Substitutions in an antibody Fv modelled against YknX

The target is the putative efflux system component YknX from Clostridium magnum.

Target sequence: MLSMKIKKAITLPLKAIGGSEGNYYVFKNNNGVAKKQTITTGEISGDIVEIKSGVKDGESVITTNVGNLQDGDGVKVVTE

Starting Fv (heavy chain H: and light chain L:, each numbered sequentially): VH: EVQLVQSGPELKKPGASVKVSCKASGYDFTEYLLNWVRQAPGQGLEWMGWILTWTGTPTYADDFKGRFVFSLDTSVSTAYLQISSLKAEDTAVYYCERLARYRNWGQGTLVTVSS VL: DIQVTQSPSSLSASVGDRVTITCITSTDADTSVNWYQQKPGKVPKLLISGASTLQPGVPSRFSGSGSGTDFTLTISSLQPEDVATYYCLQFDFSAWTFGQGTKVEIK

This is the structural model for those sequences.
Amino acid sequence: MLSMKIKKAITLPLKAIGGSEGNYYVFKNNNGVAKKQTITTGEISGDIVEIKSGVKDGESVITTNVGNLQDGDGVKVVTE
Amino acid sequence: EVQLVQSGPELKKPGASVKVSCKASGYDFTEYLLNWVRQAPGQGLEWMGWILTWTGTPTYADDFKGRFVFSLDTSVSTAYLQISSLKAEDTAVYYCERLARYRNWGQGTLVTVSS
Amino acid sequence: DIQVTQSPSSLSASVGDRVTITCITSTDADTSVNWYQQKPGKVPKLLISGASTLQPGVPSRFSGSGSGTDFTLTISSLQPEDVATYYCLQFDFSAWTFGQGTKVEIK
């Protein structure tokens, strides 16, 4: 699993986002523990999505293999 | 097929030590953390902590800081739980669990502590 | 100090009954509550993750709901093979906290 730290608390790659309209989420990461977090989104520009709520600056978000995660999974994560 | 096979039952006296093993197969051992959970007879599940298999770093629940030690031998894909200075209240079934998408549990190890 | 309280502690119901088990967390869990089933003499089995996501192979009569501090596991039509103890679990990045369990029996 790969992850990124939120450098600015406003955008994420589209591949990090799960769910469907009205029910979008991401998986936050802390030392390999994955926790599902409901988000609200804003503008989409290419493959970058604005995040209005749910994620703060400096938090780590899992960006690969998201479809194979369950809430509470413990996985090895490397930060790019 | 993912499997976690634990060591057999143990009968111990108070004050002794025990080491429970949990041997993993069917996956890359260092890609998923291992959880330890116990269940005293007739009681509920109790989280003991986990160990990051890629660093060997343990995290213990507050009630398990002290006499309980998690360790690994990655060369044989095995996790260990060592309990020192055994007390009667340590009598329980001890489970290891892989925290992956489909959660895999060991079969449990009964540790009985009686005089 | 996180507390997770299930209710009821035990229940007895007839085959076909709707069964509801509740789980109250002392802190806001968002949706970070999982449900486990443990049949007598067996290892625990994950039924529902993230409050509402049904695990593969789990019968559709099981469902979960809730967010924040109030969570519910529902069995829409109780079957004989559902005799078990059910646990909710609140988790975060550093710890798991199990509820005390709900024992479900057939009348």
């Amino acid at each position: 699993m790969l992850s990124m730290k939120i450098k600015k608390a406003i955008t994420l790659p589209l591949k990090a986002i799960g769910g469907s309209e009205g029910n979008y989420y991401v998986f936050k990461n802390n030392n390999g523990v994955a926790k599902k977090q409901t988000i609200t989104t804003g503008e989409i520009s290419g493959d970058i999505v604005e995040i209005k709520s749910g994620v703060k600056d400096g938090e780590s978000v899992i960006t690969t293999n998201v479809g194979n995660l369950q809430d509470g999974d413990g996985v090895k994560v490397v930060t790019e | 097929e993912v499997q976690l096979v634990q060591s057999g039952p143990e009968l111990k006296k108070p004050g002794a030590s025990v080491k429970v093993s949990c041997k993993a197969s069917g996956y890359d051992f260092t890609e998923y953390l291992l959880n330890w959970v116990r269940q005293a007879p007739g009681q509920g599940l109790e989280w003991m902590g986990w160990i990051l298999t890629w660093t060997g770093t343990p995290t213990y629940a507050d009630d398990f800081k002290g006499r309980f030690v998690f360790s690994l031998d990655t060369s044989v894909s095995t996790a260990y739980l060592q309990i020192s200075s055994l007390k009667a209240e340590d009598t329980a079934v001890y489970y290891c669990e892989r925290l992956a998408r489909y959660r895999n549990w060991g079969q449990g190890t009964l540790v009985t502590v009686s005089s | 100090d996180i507390q997770v309280t299930q209710s009821p502690s035990s229940l007895s119901a007839s085959v076909g009954d709707r069964v509801t088990i509740t789980c109250i967390t002392s802190t806001d869990a968002d949706t970070s509550v999982n449900w486990y089933q443990q049949k007598p003499g067996k290892v625990p089995k994950l039924l529902i993750s993230g409050a509402s996501t049904l695990q593969p192979g789990v019968p559709s009569r099981f469902s979960g709901s809730g967010s924040g501090t109030d969570f519910t596991l529902t069995i829409s039509s109780l079957q004989p093979e559902d005799v078990a103890t059910y646990y909710c679990l609140q988790f975060d990045f550093s710890a798991w906290t199990f509820g005390q369990g709900t024992k479900v029996e057939i009348k």

All structures and outcomes here are computed predictions that no measurement has verified.

Q: H:Trp54 rests against target Gly32, Val75 and Lys76, L:Thr31 grazes Lys36 and Asp71, and L:Ser32 touches Lys35. How should H:Trp54Phe + L:Thr31Phe + L:Ser32Tyr rank against the starting design, our first baseline?

A: Below it in predicted binding, with no reliable placement on the target. Shrinking one aromatic side chain or adding two others could be responsible.

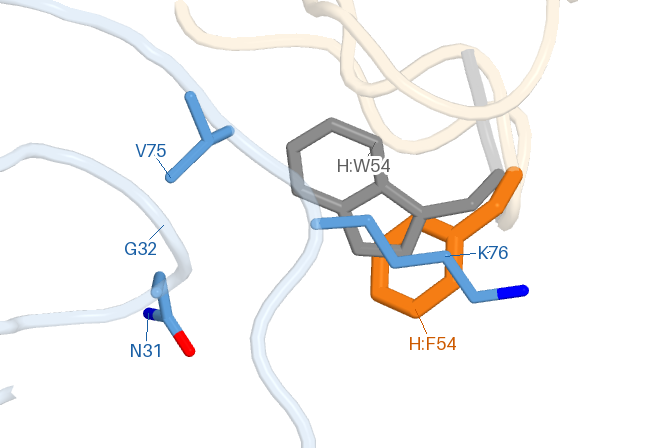
H:Trp54Phe overlaid on the baseline pose, with the old side chain gray, the new one orange, and target Gly32, Val75 and Lys76 blue. Each close-up shows one of several predicted models, with close polar atoms joined by dashes; the discussion ignores those that don't recur across predictions.

Q: L:Gly50 lightly touches target Asp71. How does L:Gly50His affect the favourability of binding?

A: It is predicted to go down, and no dependable pose emerges. There may be too little room for a ring where glycine has no side chain.

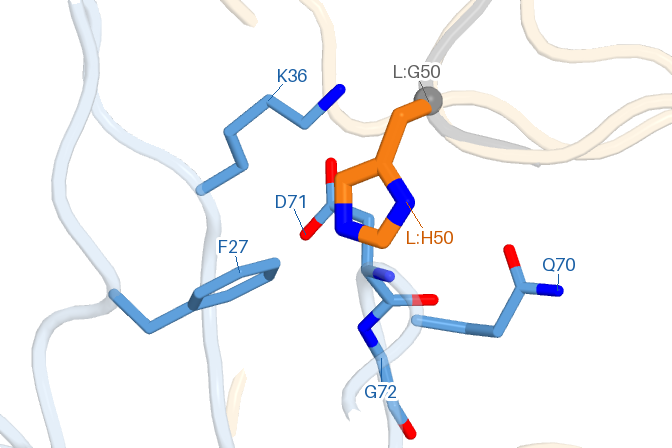
L:Gly50His overlaid on the baseline pose, near target Lys36, Gln70 and Asp71.

Q: H:Leu33 touches target Gly74 and shares a backbone hydrogen bond with it, H:Leu52 grazes Asn31, and L:Phe91 lies against Asp71 and Gly72. Is H:Leu33His + H:Leu52Asn + L:Phe91Leu bad news for binding?

A: Yes, the prediction is bad news, and the pose is uncertain. Making two leucines polar may cost nonpolar contact, but no single substitution can be blamed.

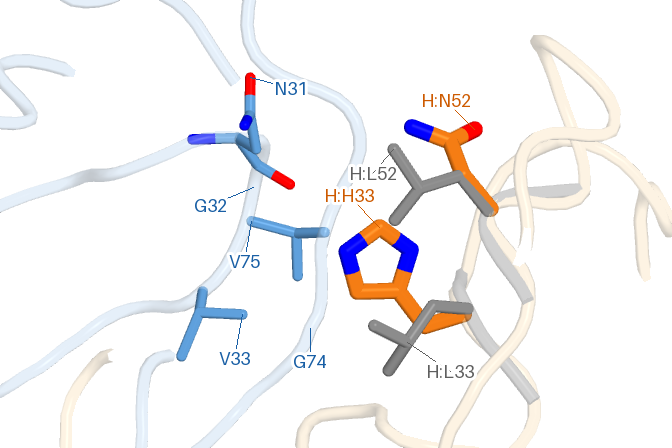
H:Leu33His + H:Leu52Asn overlaid on the baseline pose, near target Asn31 and Gly74.

Q: H:Leu99 also pairs its backbone with that of target Gly74. Does the H:Leu99Lys mutant bind less or more avidly than the baseline?

A: Less avidly, the model predicts, without settling on a pose. Lysine has the same backbone groups, so the likely trouble is its long, charged side chain.

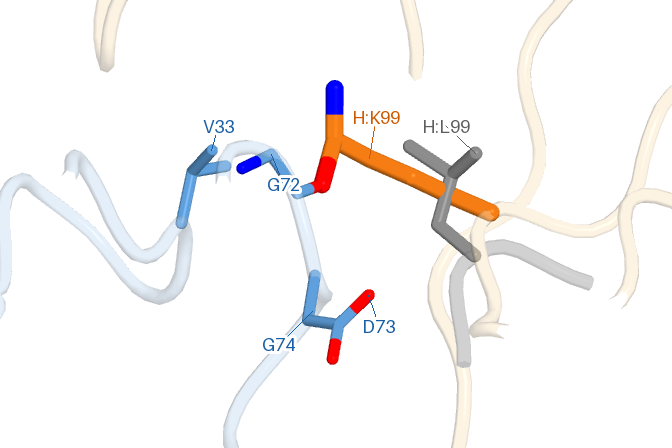
H:Leu99Lys beside target Gly72, Asp73 and Gly74.

Q: H:Arg101 lies along target Asn68 and Gln70, and its backbone hydrogen-bonds to Asp73. H:Trp54 covers Gly32, Val75 and Lys76, and H:Leu99 pairs with Gly74. Does H:Trp54Arg + H:Leu99Gln + H:Arg101Asn push affinity up or down?

A: Down, by prediction, with no trustworthy pose. Replacing two hydrophobic residues and shortening the arginine plausibly removes packing, though the effects cannot be separated.

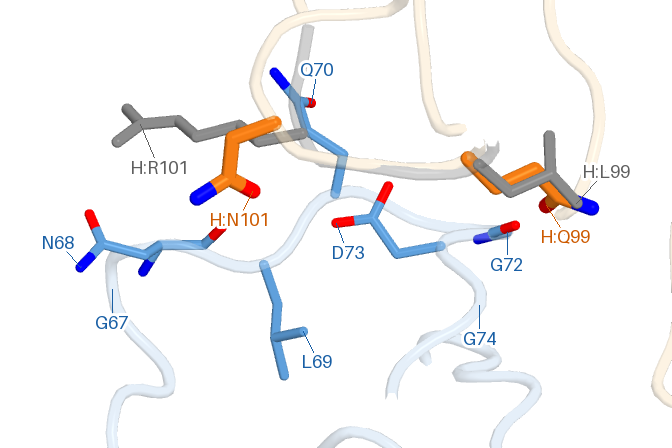
H:Leu99Gln + H:Arg101Asn overlaid on the baseline pose, near target Asn68, Gln70 and Gly74.

Q: H:Arg103 forms a salt bridge with target Asp73 and hydrogen-bonds to the backbone of Asp71 and Gly72. L:Phe91 touches those last two, and L:Ser32 meets Lys35. Where should H:Arg103His + L:Ser32Gln + L:Phe91Met rank?

A: Below the baseline in computed binding, its placement unresolved. Histidine is shorter than arginine and mostly neutral, so a lost salt bridge is a reasonable suspect among the three changes.

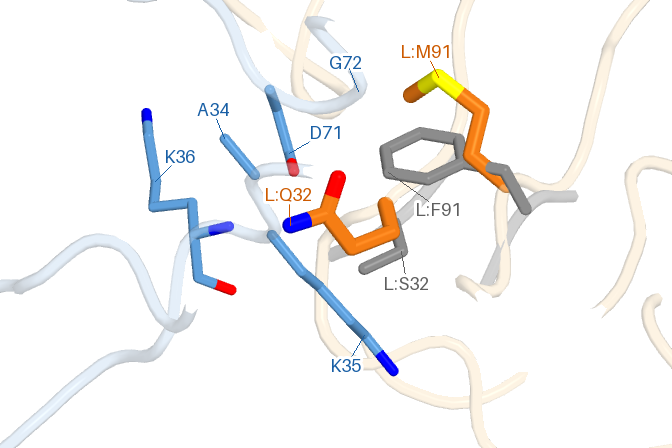
L:Ser32Gln + L:Phe91Met overlaid on the baseline pose, near target Lys35, Asp71 and Gly72.

Q: H:Leu33 sits against target Gly74, backbone bonded to backbone. What does H:Leu33Glu do to the favourability of binding?

A: It goes down in the model, which finds no convincing pose. Burying a carboxylate beside this backbone pairing would probably be costly.

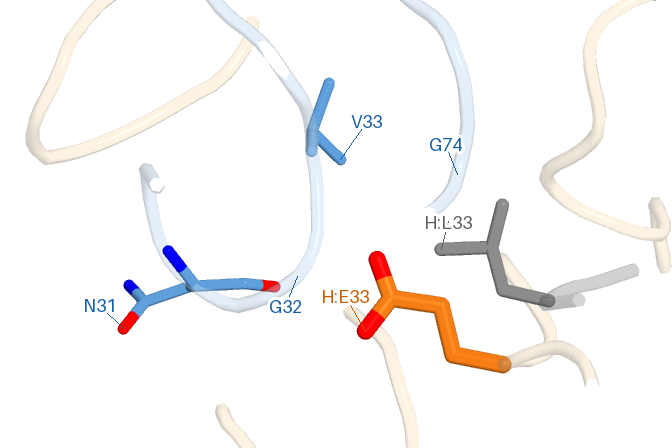
H:Leu33Glu beside target Gly32, Val33 and Gly74.

Q: H:Leu33 pairs with target Gly74, the framework residue L:Ser49 hydrogen-bonds to Gln70, and L:Phe93 spans Lys28, Asn29, Asn30, Val33 and Lys35. Is H:Leu33Ile + L:Ser49Ala + L:Phe93Trp bad news for binding?

A: No, it is predicted to be good news, and this mutant becomes the baseline. Isoleucine and tryptophan keep their predecessors' partners, while alanine gives up the hydrogen bond. The broader ring may cover the lysines' hydrocarbon stems better, though its contribution is not isolated.

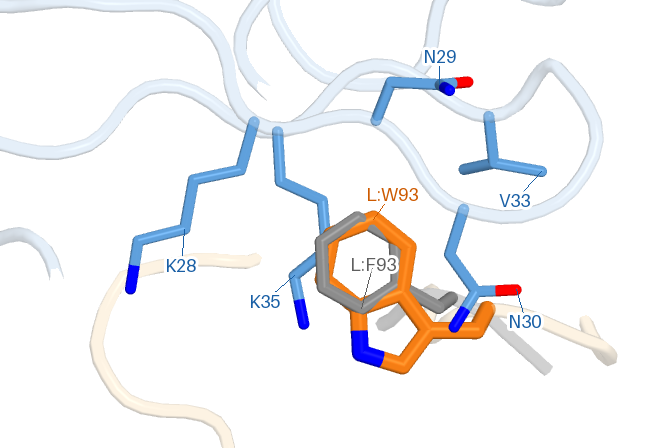
L:Phe93Trp beside target Lys28, Asn30 and Lys35.

Q: L:Phe91, in CDR-L3, now presses on target Lys35, Asp71 and Gly72. Does L:Phe91Leu alone make binding less or more avid?

A: More avid, as modelled, and it is carried forward. Leucine only brushes those residues, while L:Asp30 gains hydrogen bonds to target Thr38 and H:Ile33 reaches Gly32. H:Arg101 loses its bond to Asp73, and L:Trp93 its contact with Val33. The smaller side chain may let the Fv settle differently, and its earlier setback probably reflects the accompanying substitutions or the older baseline.

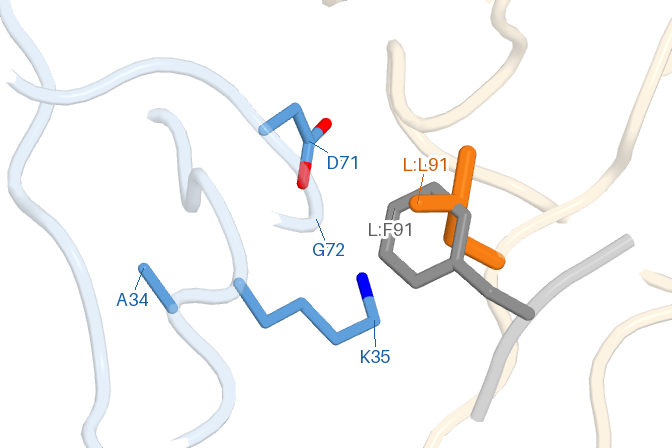
L:Phe91Leu beside target Lys35, Asp71 and Gly72.

Q: L:Ser32 now hydrogen-bonds to target Lys35, Asp71 and the backbone of Lys36. L:Thr31 and L:Gly50 both skim Lys36 and Asp71. Which way does L:Thr31Gly + L:Ser32Phe + L:Gly50Lys push affinity?

A: Far down, in the prediction, leaving no credible pose. Phenylalanine cannot supply serine's side-chain hydrogen bonds, a likely cost, though the other substitutions may contribute.

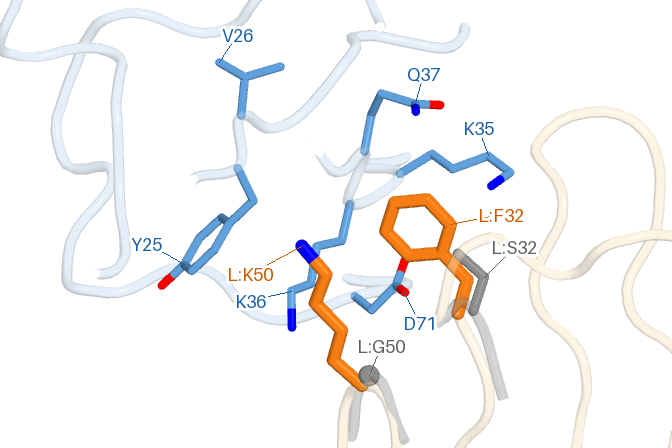
L:Ser32Phe + L:Gly50Lys overlaid on the baseline pose, near target Lys35, Lys36 and Asp71.

Q: H:Ala100, in CDR-H3, scarcely reaches target Asp73. How should H:Ala100His rank against the baseline?

A: About level in predicted binding, so alanine stays. Histidine makes the same marginal contact, suggesting that this side chain contributes little to the interface.

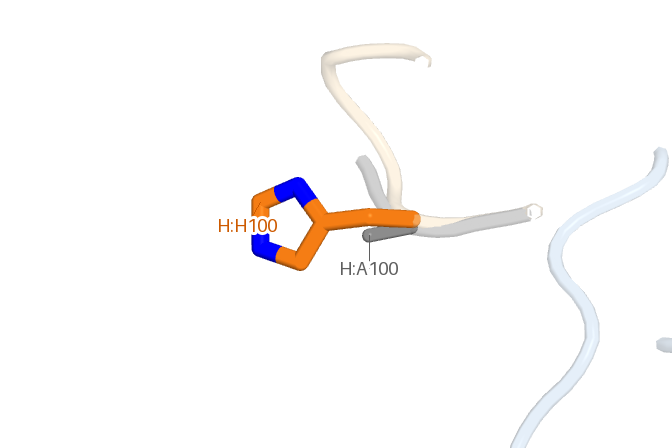
H:Ala100His, with no target residue near enough to draw.

Q: L:Ala49 rests against target Gln70. How does the reversion L:Ala49Ser affect the favourability of binding?

A: It is essentially unaffected in the model, and the baseline stands. Serine touches Gln70 without regaining its hydrogen bond, and H:Arg101 loses its packing there. Either small residue seems acceptable.

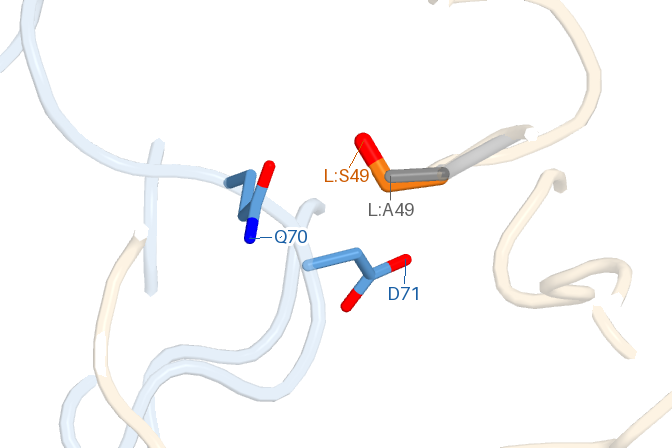
L:Ala49Ser beside target Gln70 and Asp71.

Q: H:Ile33, in CDR-H1, contacts target Gly32 and Gly74 and keeps the backbone bond to Gly74. Is H:Ile33Ala bad news for binding?

A: No, the computed result is good news, and this becomes the baseline. Alanine retains both interactions with Gly74. H:Leu52 now meets target Gly32, H:Trp54 trades Gly32 for Gly74, and L:Trp96 gains Val33, while H:Arg101 stops packing against Gln70. A methyl group may let neighbours close in without the charge that glutamate brings.

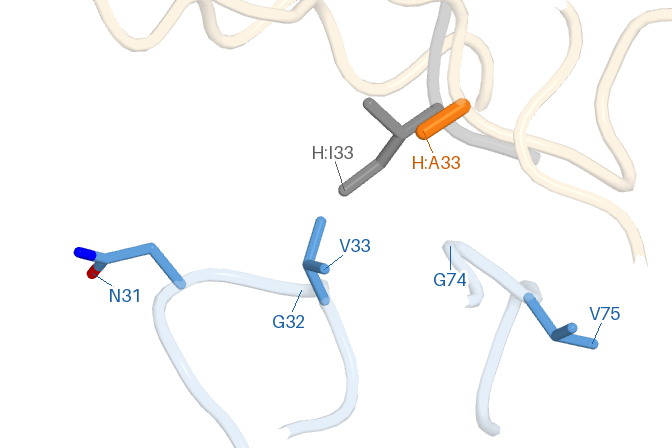
H:Ile33Ala beside target Gly32, Val33 and Gly74.

Q: L:Ala95, in CDR-L3, has no lasting contact with the target. Does the L:Ala95Ser mutant bind less or more avidly?

A: About equally avidly, by prediction, and it is not kept. Serine also finds no steady partner on the target, which probably explains the indifference.

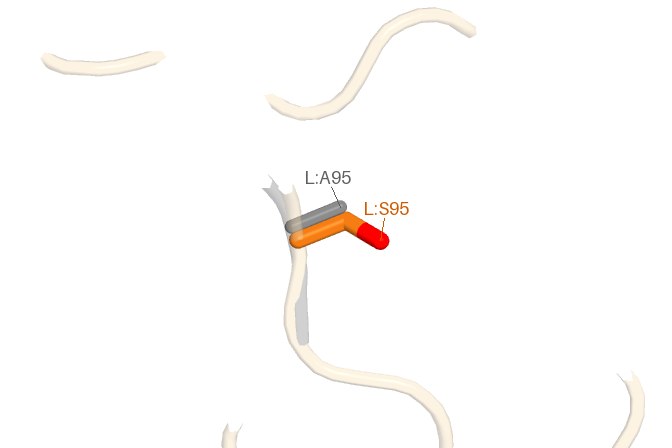
L:Ala95Ser, with no target residue close enough to show.

Q: L:Ala29 grazes target Lys35, and L:Leu91 now rests on Asp71. L:Trp93 covers Lys28, Asn30 and Lys35, its backbone bonded to Asn30. Does L:Ala29Val + L:Leu91Phe + L:Trp93Phe push affinity up or down?

A: Sharply down, according to the model. Valine still only grazes Lys35, L:Phe91 adds Gly72, and L:Phe93 keeps Asn30 and Lys35 but loses Lys28. Elsewhere, L:Asp30 loses packing against target Thr38, while H:Trp50 gains it against Asn30 and L:Ser32 against Lys35. Undoing the helpful L:Phe91Leu probably explains part of the drop, and the smaller ring at L:93 may add to it.

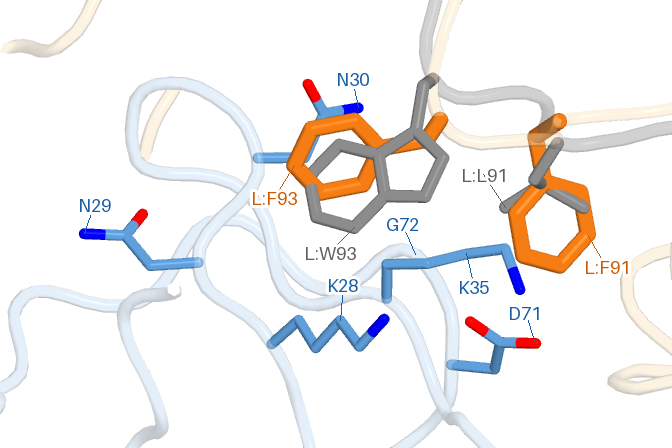
L:Leu91Phe + L:Trp93Phe beside target Lys28, Asn30, Lys35 and Asp71.

Q: L:Ser32, in CDR-L1, hydrogen-bonds to target Lys35, Asp71 and the Lys36 backbone. Where should L:Ser32Tyr alone rank?

A: Far below the baseline in predicted binding, with no reliable pose. Tyrosine has a hydroxyl too, but its ring probably carries it too far out and crowds the site. This fits the setbacks of every mutant that enlarges this serine.

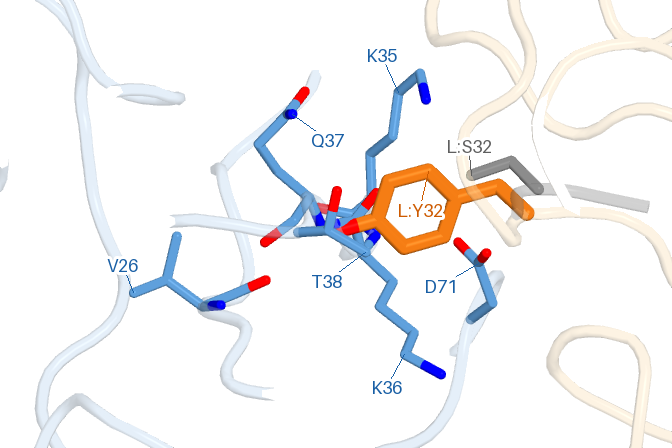
L:Ser32Tyr overlaid on the baseline pose, near target Lys35, Lys36 and Asp71.

The best design overall is the start plus H:Leu33Ala + L:Ser49Ala + L:Phe91Leu + L:Phe93Trp. It is predicted to bind far better than the start, with moderate confidence in the modelled interface.

Final sequence: VH: EVQLVQSGPELKKPGASVKVSCKASGYDFTEYALNWVRQAPGQGLEWMGWILTWTGTPTYADDFKGRFVFSLDTSVSTAYLQISSLKAEDTAVYYCERLARYRNWGQGTLVTVSS VL: DIQVTQSPSSLSASVGDRVTITCITSTDADTSVNWYQQKPGKVPKLLIAGASTLQPGVPSRFSGSGSGTDFTLTISSLQPEDVATYYCLQLDWSAWTFGQGTKVEIK

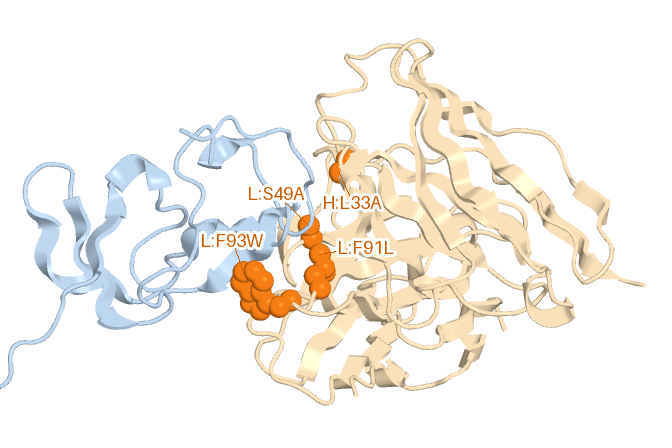
The final complex, with the target pale blue, the binder pale orange and the changed side chains as orange spheres.

The predictions favour a binder that grips the target loop from Gln70 to Lys76, largely by its backbone. H:Ala33 and H:Leu99 pair with Gly74, H:Glu31 pairs with Lys76, and H:Trp54 covers Gly74 to Lys76. H:Arg103 bonds to Asp71 and Gly72 and offers Asp73 a positive charge. On the neighbouring target stretch, L:Trp93 lies over Lys28, Asn30 and Lys35, L:Asp30 bonds to Thr38, and L:Ser32 links Lys35 and Lys36 to Asp71.

The clearest predicted preferences are a small nonpolar residue at H:33, leucine over phenylalanine at L:91, and a small hydrogen-bonding serine at L:32. Tryptophan at H:54 and L:93 and arginine at H:103 also look favoured, though only from combined substitutions. The swaps tried at H:100, L:49 and L:95 matter little. The predictions advise against glutamate at H:33, lysine at H:99, and bulky side chains at L:32 or L:50.